Scientist: A phenylalanine sits on a strand of small ribosomal subunit protein uS10, with both its ring and its backbone within reach of a binder. What does this site want from a 70-residue minibinder?

The target sequence is MNTKVEGKGEPEIQQQMNRIRVTLNSPDVKKLEKVCSDLIRAAKENAVQVNGPVRMPTKTLRITTRKTPCGEGSKTWDRFQMRIHKRIIDLKSTSEIVKKITAIGISPGVDIEFTIANS

The starting binder is PSEEEIRQQNYLYYVIILLSLRSRYIAAGRLDVTFEEFFRRFRRRARRYNLDAEEFREEIRREVRRRFGQ

Computed backbone of the complex, before any changes:
Amino acid sequence: MNTKVEGKGEPEIQQQMNRIRVTLNSPDVKKLEKVCSDLIRAAKENAVQVNGPVRMPTKTLRITTRKTPCGEGSKTWDRFQMRIHKRIIDLKSTSEIVKKITAIGISPGVDIEFTIANS
Amino acid sequence: PSEEEIRQQNYLYYVIILLSLRSRYIAAGRLDVTFEEFFRRFRRRARRYNLDAEEFREEIRREVRRRFGQ
Repeated sequence: MNTKVEGKGEPEIQQQMNRIRVTLNSPDVKKLEKVCSDLIRAAKENAVQVNGPVRMPTKTLRITTRKTPCGEGSKTWDRFQMRIHKRIIDLKSTSEIVKKITAIGISPGVDIEFTIANS
Repeated sequence: PSEEEIRQQNYLYYVIILLSLRSRYIAAGRLDVTFEEFFRRFRRRARRYNLDAEEFREEIRREVRRRFGQ
């Protein structure tokens, strides 16, 4: 049950650095920038190696809907464009520290996806 | 890989899924997320990593209560 690698408080197994990629998407550039800044600040406060934010190409979504709820008369459609801004932040951190630094407020309207990045 | 390395890898998968789901609900403005709904979605994502979601059921319950009061 007990392993010999745990003897010294900071064994490399618990402190294995994982490269974690944080992908942030939002239609609201101001919120996106604020969340990125907060995350980077929290990472630096916890002595986590951080790279980014990297700006990725903005995705344009086009949404086509009916102009009226009933759809009577001439067929008409509304077309809306929405720009989704994307940022990437890479962290080298342990699982526990990532869990801790992401406890700070995440704004409604900013989608954050965490993935394991191989480097 | 050793059993300890597997355990740590599985914990990493758990954390990644947990944080991504939590972020998704917060981004959508959901304050009413139940453990049952959260765990169902967690289990679905866990399949990507062949992660046994049941190992984390109670930890997930605590996290949902802490974040959403459920």

Colleague: The binder lays its first helix across that residue, target F114. All structures and binding effects here come from computation, with nothing measured.

Scientist: What does S23Q do? Binder S23, in the first helix, touches target I112 and hydrogen-bonds to its backbone.

Colleague: It is predicted to weaken binding. The design cannot be placed reliably, perhaps because glutamine is too long for a spot so near the strand.

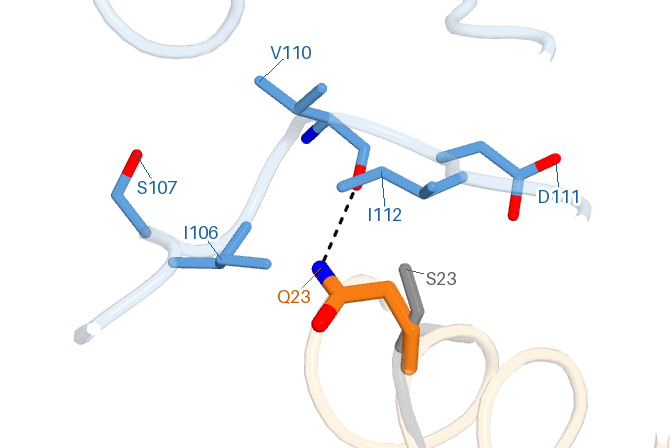
S23Q is shown near target I106, D111 and I112, with the old side chain gray, the new one orange and target residues blue. These views use one predicted model apiece and draw its polar contacts as dashes; the text follows the consensus of the predictions, so the two can differ.

Scientist: And E4D/Q9F? In the same helix, binder E4 has no stable contact, and Q9 only grazes target I116.

Colleague: Predicted binding is greatly reduced, and the binding position is uncertain. A bulky ring may fit poorly at the interface edge, but the two changes cannot be separated.

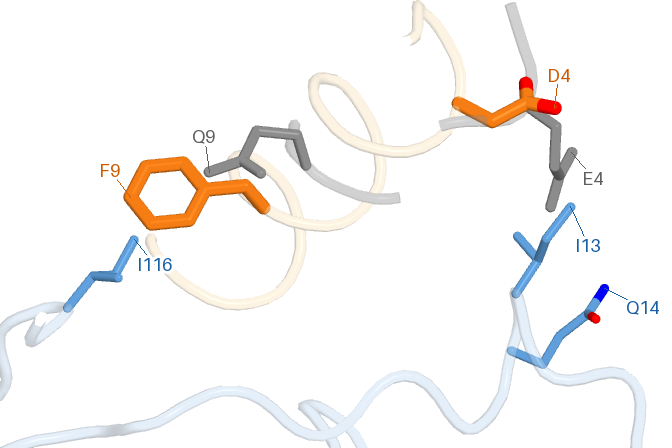
E4D/Q9F is overlaid on the parent's pose beside target I13, Q14 and I116.

Scientist: Binder S20 rests against target E113 and hydrogen-bonds to the F114 backbone. What about S20A?

Colleague: That is predicted to weaken binding sharply, and no dependable complex emerges. Alanine lacks only the hydroxyl, so the backbone hydrogen bond is probably an anchor.

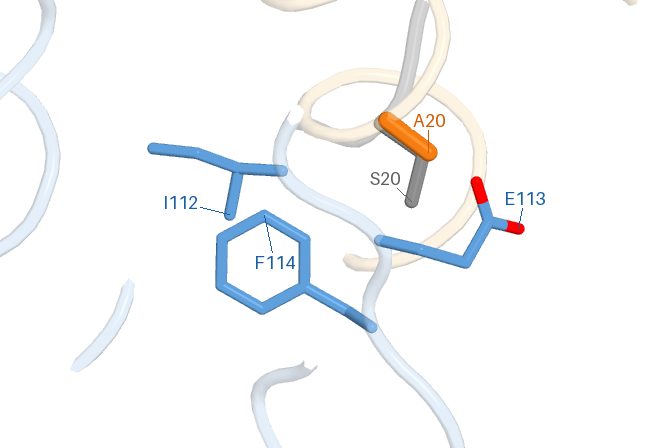
S20A is shown with target I112, E113 and F114.

Scientist: How does Q8M fare? Binder Q8 just brushes target I13, Q14 and Q16.

Colleague: Predicted binding is reduced, with no clear placement. Such light contacts explain little, though a polar amide may suit this glutamine-rich loop better than methionine.

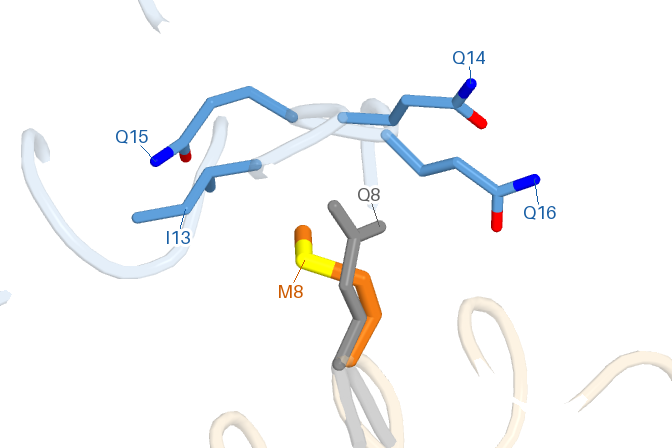
Q8M is shown beside target I13 through Q16.

Scientist: Binder R45, in the second helix, forms a salt bridge with target E113. What happens with R45H?

Colleague: Predicted binding is essentially unchanged. Histidine makes no lasting contact, and binder R24 also loses its bridge to E113, suggesting that these bridges are dispensable. The starting binder remains the parent sequence.

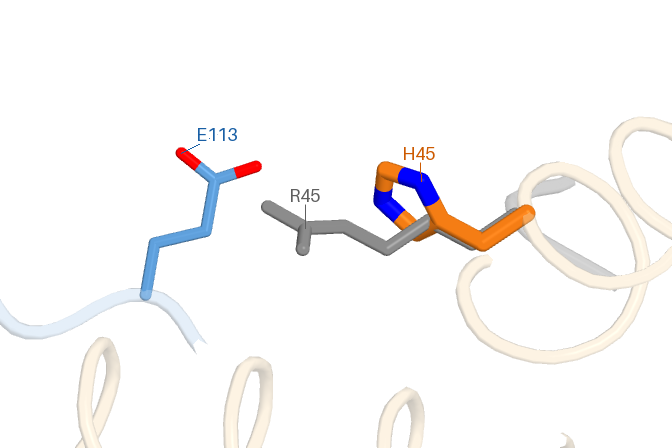
R45H is shown with target E113.

Scientist: Back in the first helix, binder R22 hydrogen-bonds to the backbone of target T102. What about R22S?

Colleague: It is predicted to strengthen binding, and this design becomes the parent sequence. Serine has no regular partner on the target, so the contacts do not explain the gain. Possibly the long arginine costs more to accommodate than its bond repays.

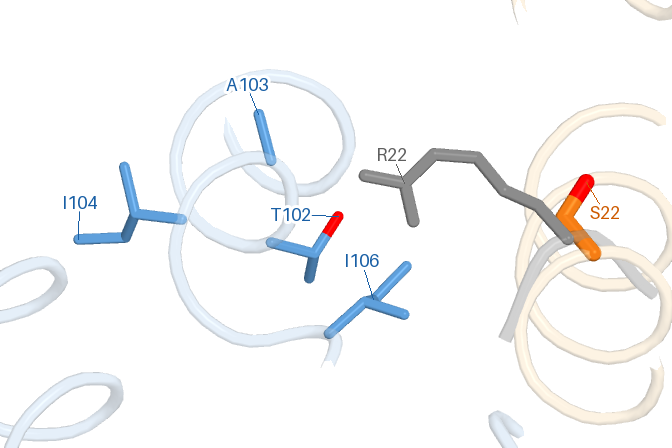
R22S is shown near target T102, A103, I104 and I106.

Scientist: And Q8M/L19F? Binder Q8 skims target Q14 and Q16, while L19, in mid-helix, sits against V98 and F114.

Colleague: Predicted binding is reduced. M8 grazes target S95, and F19 keeps F114 but trades V98 for T102, I106 and I112. Other contacts rearrange too: binder Q9 gains a hydrogen bond to target N18, while binder Y11 and V15 leave S95. The larger ring may shift the helix, but Q8M was already unfavorable alone, so L19F cannot be singled out.

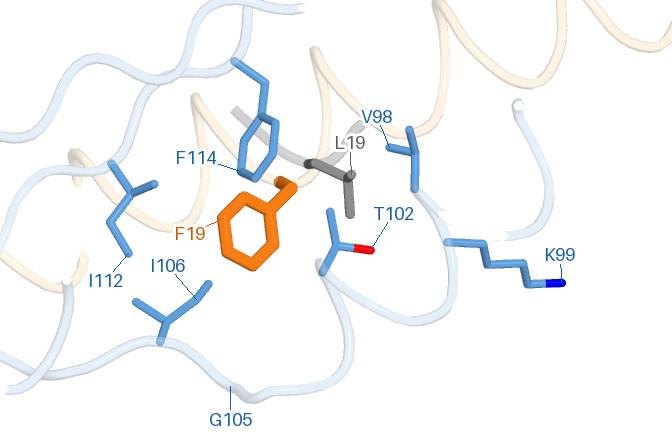
L19F is shown among target V98, T102, I106, I112 and F114.

Scientist: What if R45E reverses the charge of the binder residue that bridges to target E113?

Colleague: That is predicted to weaken binding. E45 holds no contact, binder S20 stops packing against E113, and binder E59 comes near the like-charged target E96, although binder Y11 gains a hydrogen bond to target K99. Since histidine was tolerated, repulsion from the acidic strand is a likelier cause than the missing bridge.

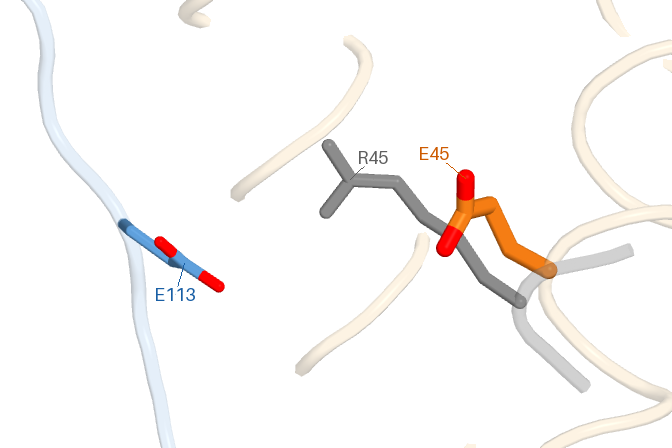
R45E is shown with target E113.

Scientist: Binder S23 bonds to the backbone of target I112. How does S23T do?

Colleague: Predicted binding is reduced. Threonine keeps the bond and also touches target I106, but binder L12 loses its packing with target S95, as does S20 with E113. The extra methyl may nudge the helix out of its seat.

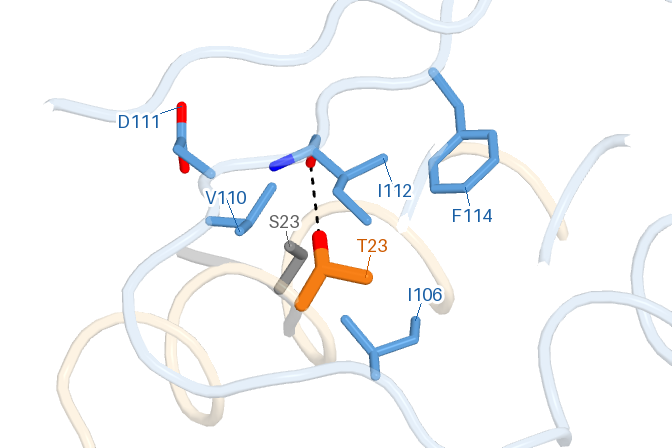
S23T is shown near target I106, I112 and F114.

Scientist: And I26M? Binder I26, late in the first helix, leans on target I106.

Colleague: The change is predicted to weaken binding. Methionine still touches I106, so the contacts offer no explanation. A stiffer, branched side chain may fit this loop better.

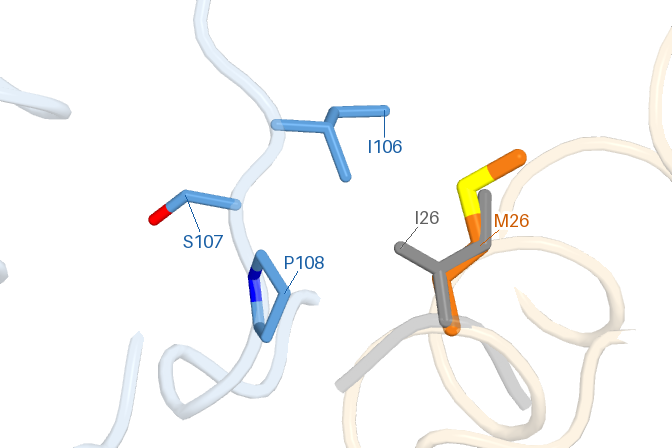
I26M is shown beside target I106, S107 and P108.

Scientist: What about Y11L/L12P? Binder Y11 meets target S95 and E96, and L12 meets N18, S95 and I116.

Colleague: Predicted binding is severely reduced, and the design finds no convincing position. Proline is the likely problem, since it lacks the backbone hydrogen a helix needs, though its effect is not isolated.

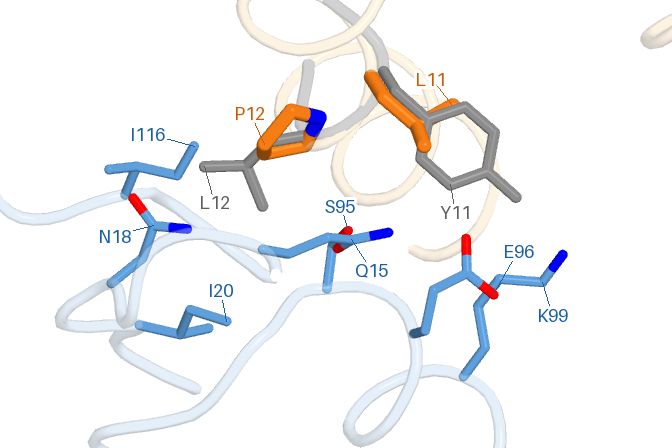
Y11L/L12P is shown with target N18, S95, E96 and I116.

Scientist: And V15L/S23D? Binder V15 lies against S95 and K99 on the target helix, while S23 holds the I112 backbone.

Colleague: Together they are predicted to weaken binding greatly, leaving no trustworthy contacts to inspect. Aspartate would bring negative charge near backbone carbonyls and target D111, a plausible penalty, but the larger leucine could contribute.

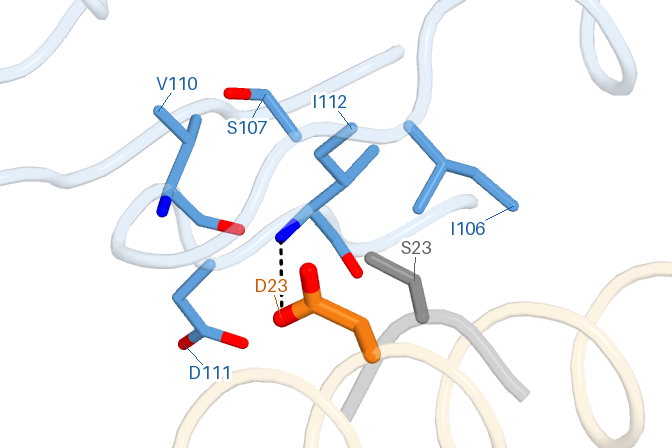
S23D is shown near target I106, D111 and I112.

Scientist: What does S22Q/I26V do? Binder S22 has no settled contact, and I26 touches target I106.

Colleague: Predicted binding is greatly improved, and both changes enter the parent sequence. Q22 only brushes I106, while V26 packs along target I106, S107 and P108. The shorter branched side chain may let the helix settle against the loop, though the credit belongs to the pair.

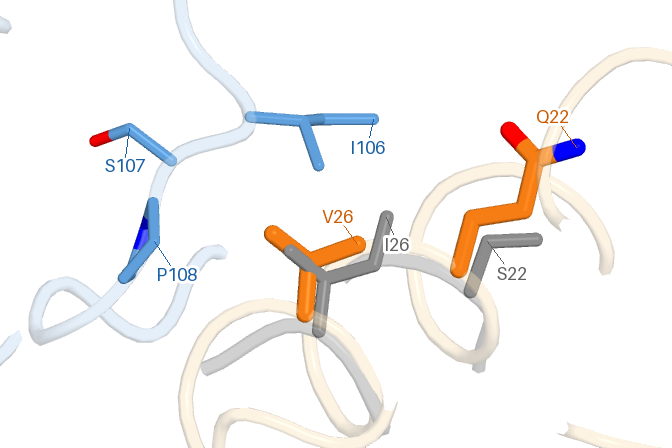
S22Q/I26V is shown beside target I106, S107 and P108.

Scientist: How about V33I/R67W? Binder V33 is in a loop with no stable target contact, and R67, in the third helix, rests on target I106.

Colleague: This design is predicted to weaken binding substantially. Neither new residue engages the target consistently, although binder Q22 now packs against I106. Tryptophan may be unable to reach where the flexible arginine does, and an indirect effect of V33I remains possible.

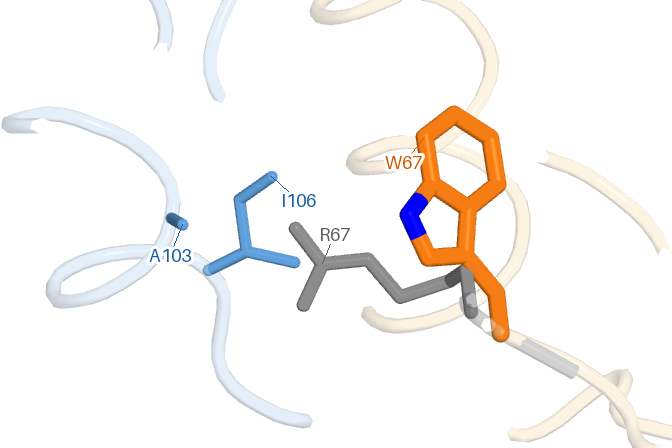
R67W is shown with target A103 and I106.

Scientist: And S20T/A28G? Binder S20 touches target E113 and bonds to the F114 backbone, while A28 has no regular target partner.

Colleague: Predicted binding is much reduced, and the placement is unreliable. Threonine might crowd the strand, glycine might loosen the end of the helix, or both.

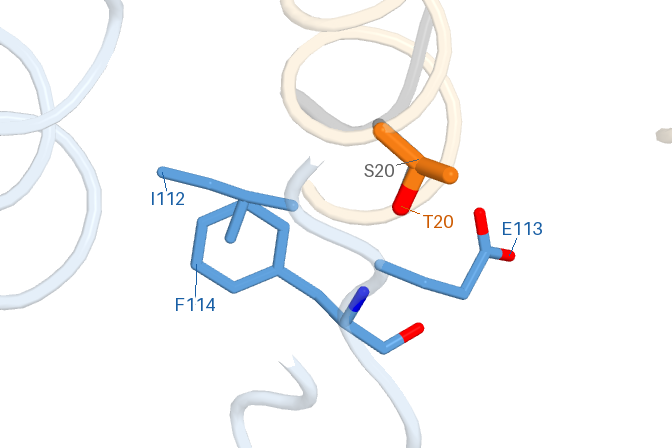
S20T is overlaid on the parent's pose beside target I112, E113 and F114.

Scientist: What about Y11R/E36D? Binder Y11 now touches target S95, and E36, in the second helix, makes no lasting contact.

Colleague: The pair is predicted to strengthen binding and joins the parent sequence. R11 forms a salt bridge with target E96, despite lying near the positive K99, and binder Q8 gains hydrogen bonds to the backbone of target Q14 and Q16. D36 stays uninvolved. The new polar contacts probably help, although neither change is isolated.

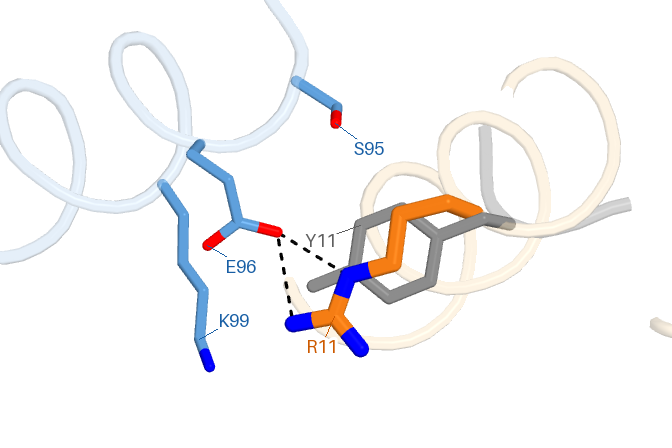
Y11R is shown with target S95, E96 and K99.

Scientist: And A27I/R67M? Binder A27 touches target D111 and shares a backbone-to-backbone hydrogen bond with G109, while R67 rests on I106.

Colleague: Predicted binding is sharply reduced, with no well-defined complex. Isoleucine may be too bulky where the backbones meet, though replacing R67 could also matter.

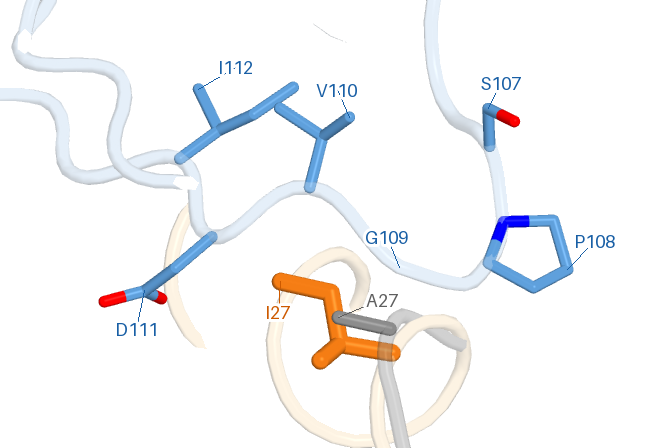
A27I is shown near target P108, G109, V110 and D111.

Scientist: What does R11Y/S20T do? Binder R11 bridges to target E96 near K99, and S20 engages E113 and the F114 backbone.

Colleague: It is predicted to weaken binding. Y11 touches target S95 and E96, replacing the bridge with a hydrogen bond. T20 keeps serine's contacts, but binder L12 leaves S95 and binder R45 loses its bridge to E113. Threonine can thus make the backbone bond in this prediction, and the cost may lie in its methyl, the lost charge, or both.

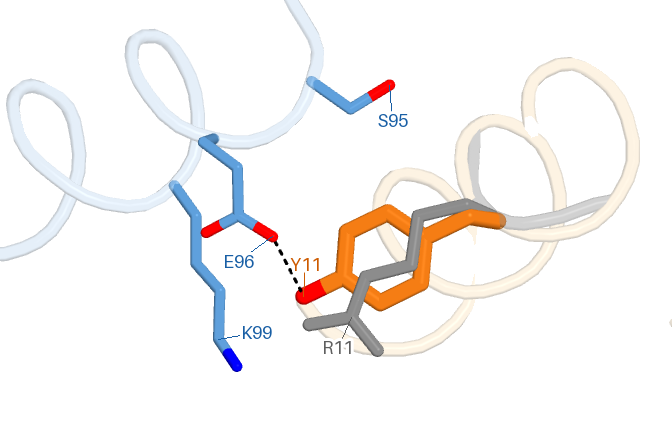
R11Y is shown with target S95, E96 and K99.

Scientist: Which design comes out best overall?

Colleague: The one carrying Y11R/R22Q/I26V/E36D, whose predicted binding is greatly improved over the start, with a confidently modelled interface.

Its sequence is PSEEEIRQQNRLYYVIILLSLQSRYVAAGRLDVTFDEFFRRFRRRARRYNLDAEEFREEIRREVRRRFGQ

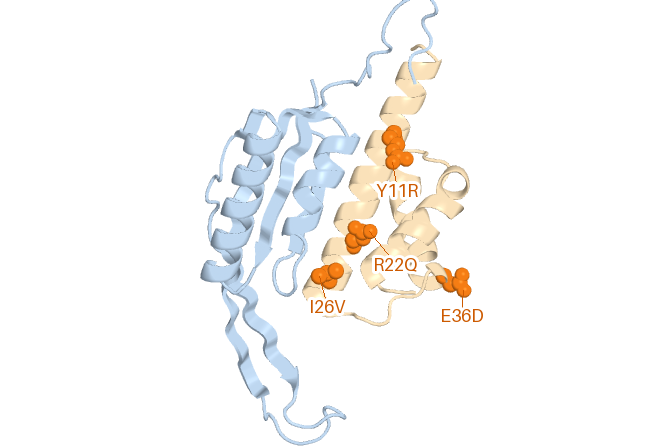
The whole final complex shows the target in pale blue and the binder in pale orange, with the side chains of Y11R/R22Q/I26V/E36D as orange spheres.

Scientist: So what does this target want from a binder?

Colleague: The predictions favor a helix with an aliphatic face, here binder L12, V15, I16 and L19, covering the surface around target V98, F114 and I116. Further along, they favor small residues that approach the target backbone: serines at binder 20 and 23 bonding to F114 and I112, and alanine at 27 beside G109. Around that core, the preferred combination has valine at 26 and arginine at 67 against target I106, a neutral polar residue at 22, glutamine at 8 for the glutamine-rich loop, and arginine at 11 facing target E96.

They disfavor removing the hydroxyl at binder 20, enlarging 23, methionine at 8 or 26, and negative charge at 45. On the less certain evidence of paired changes, they also argue against proline or glycine in the first helix, added bulk at 20 or 27, and hydrophobic replacements for R67.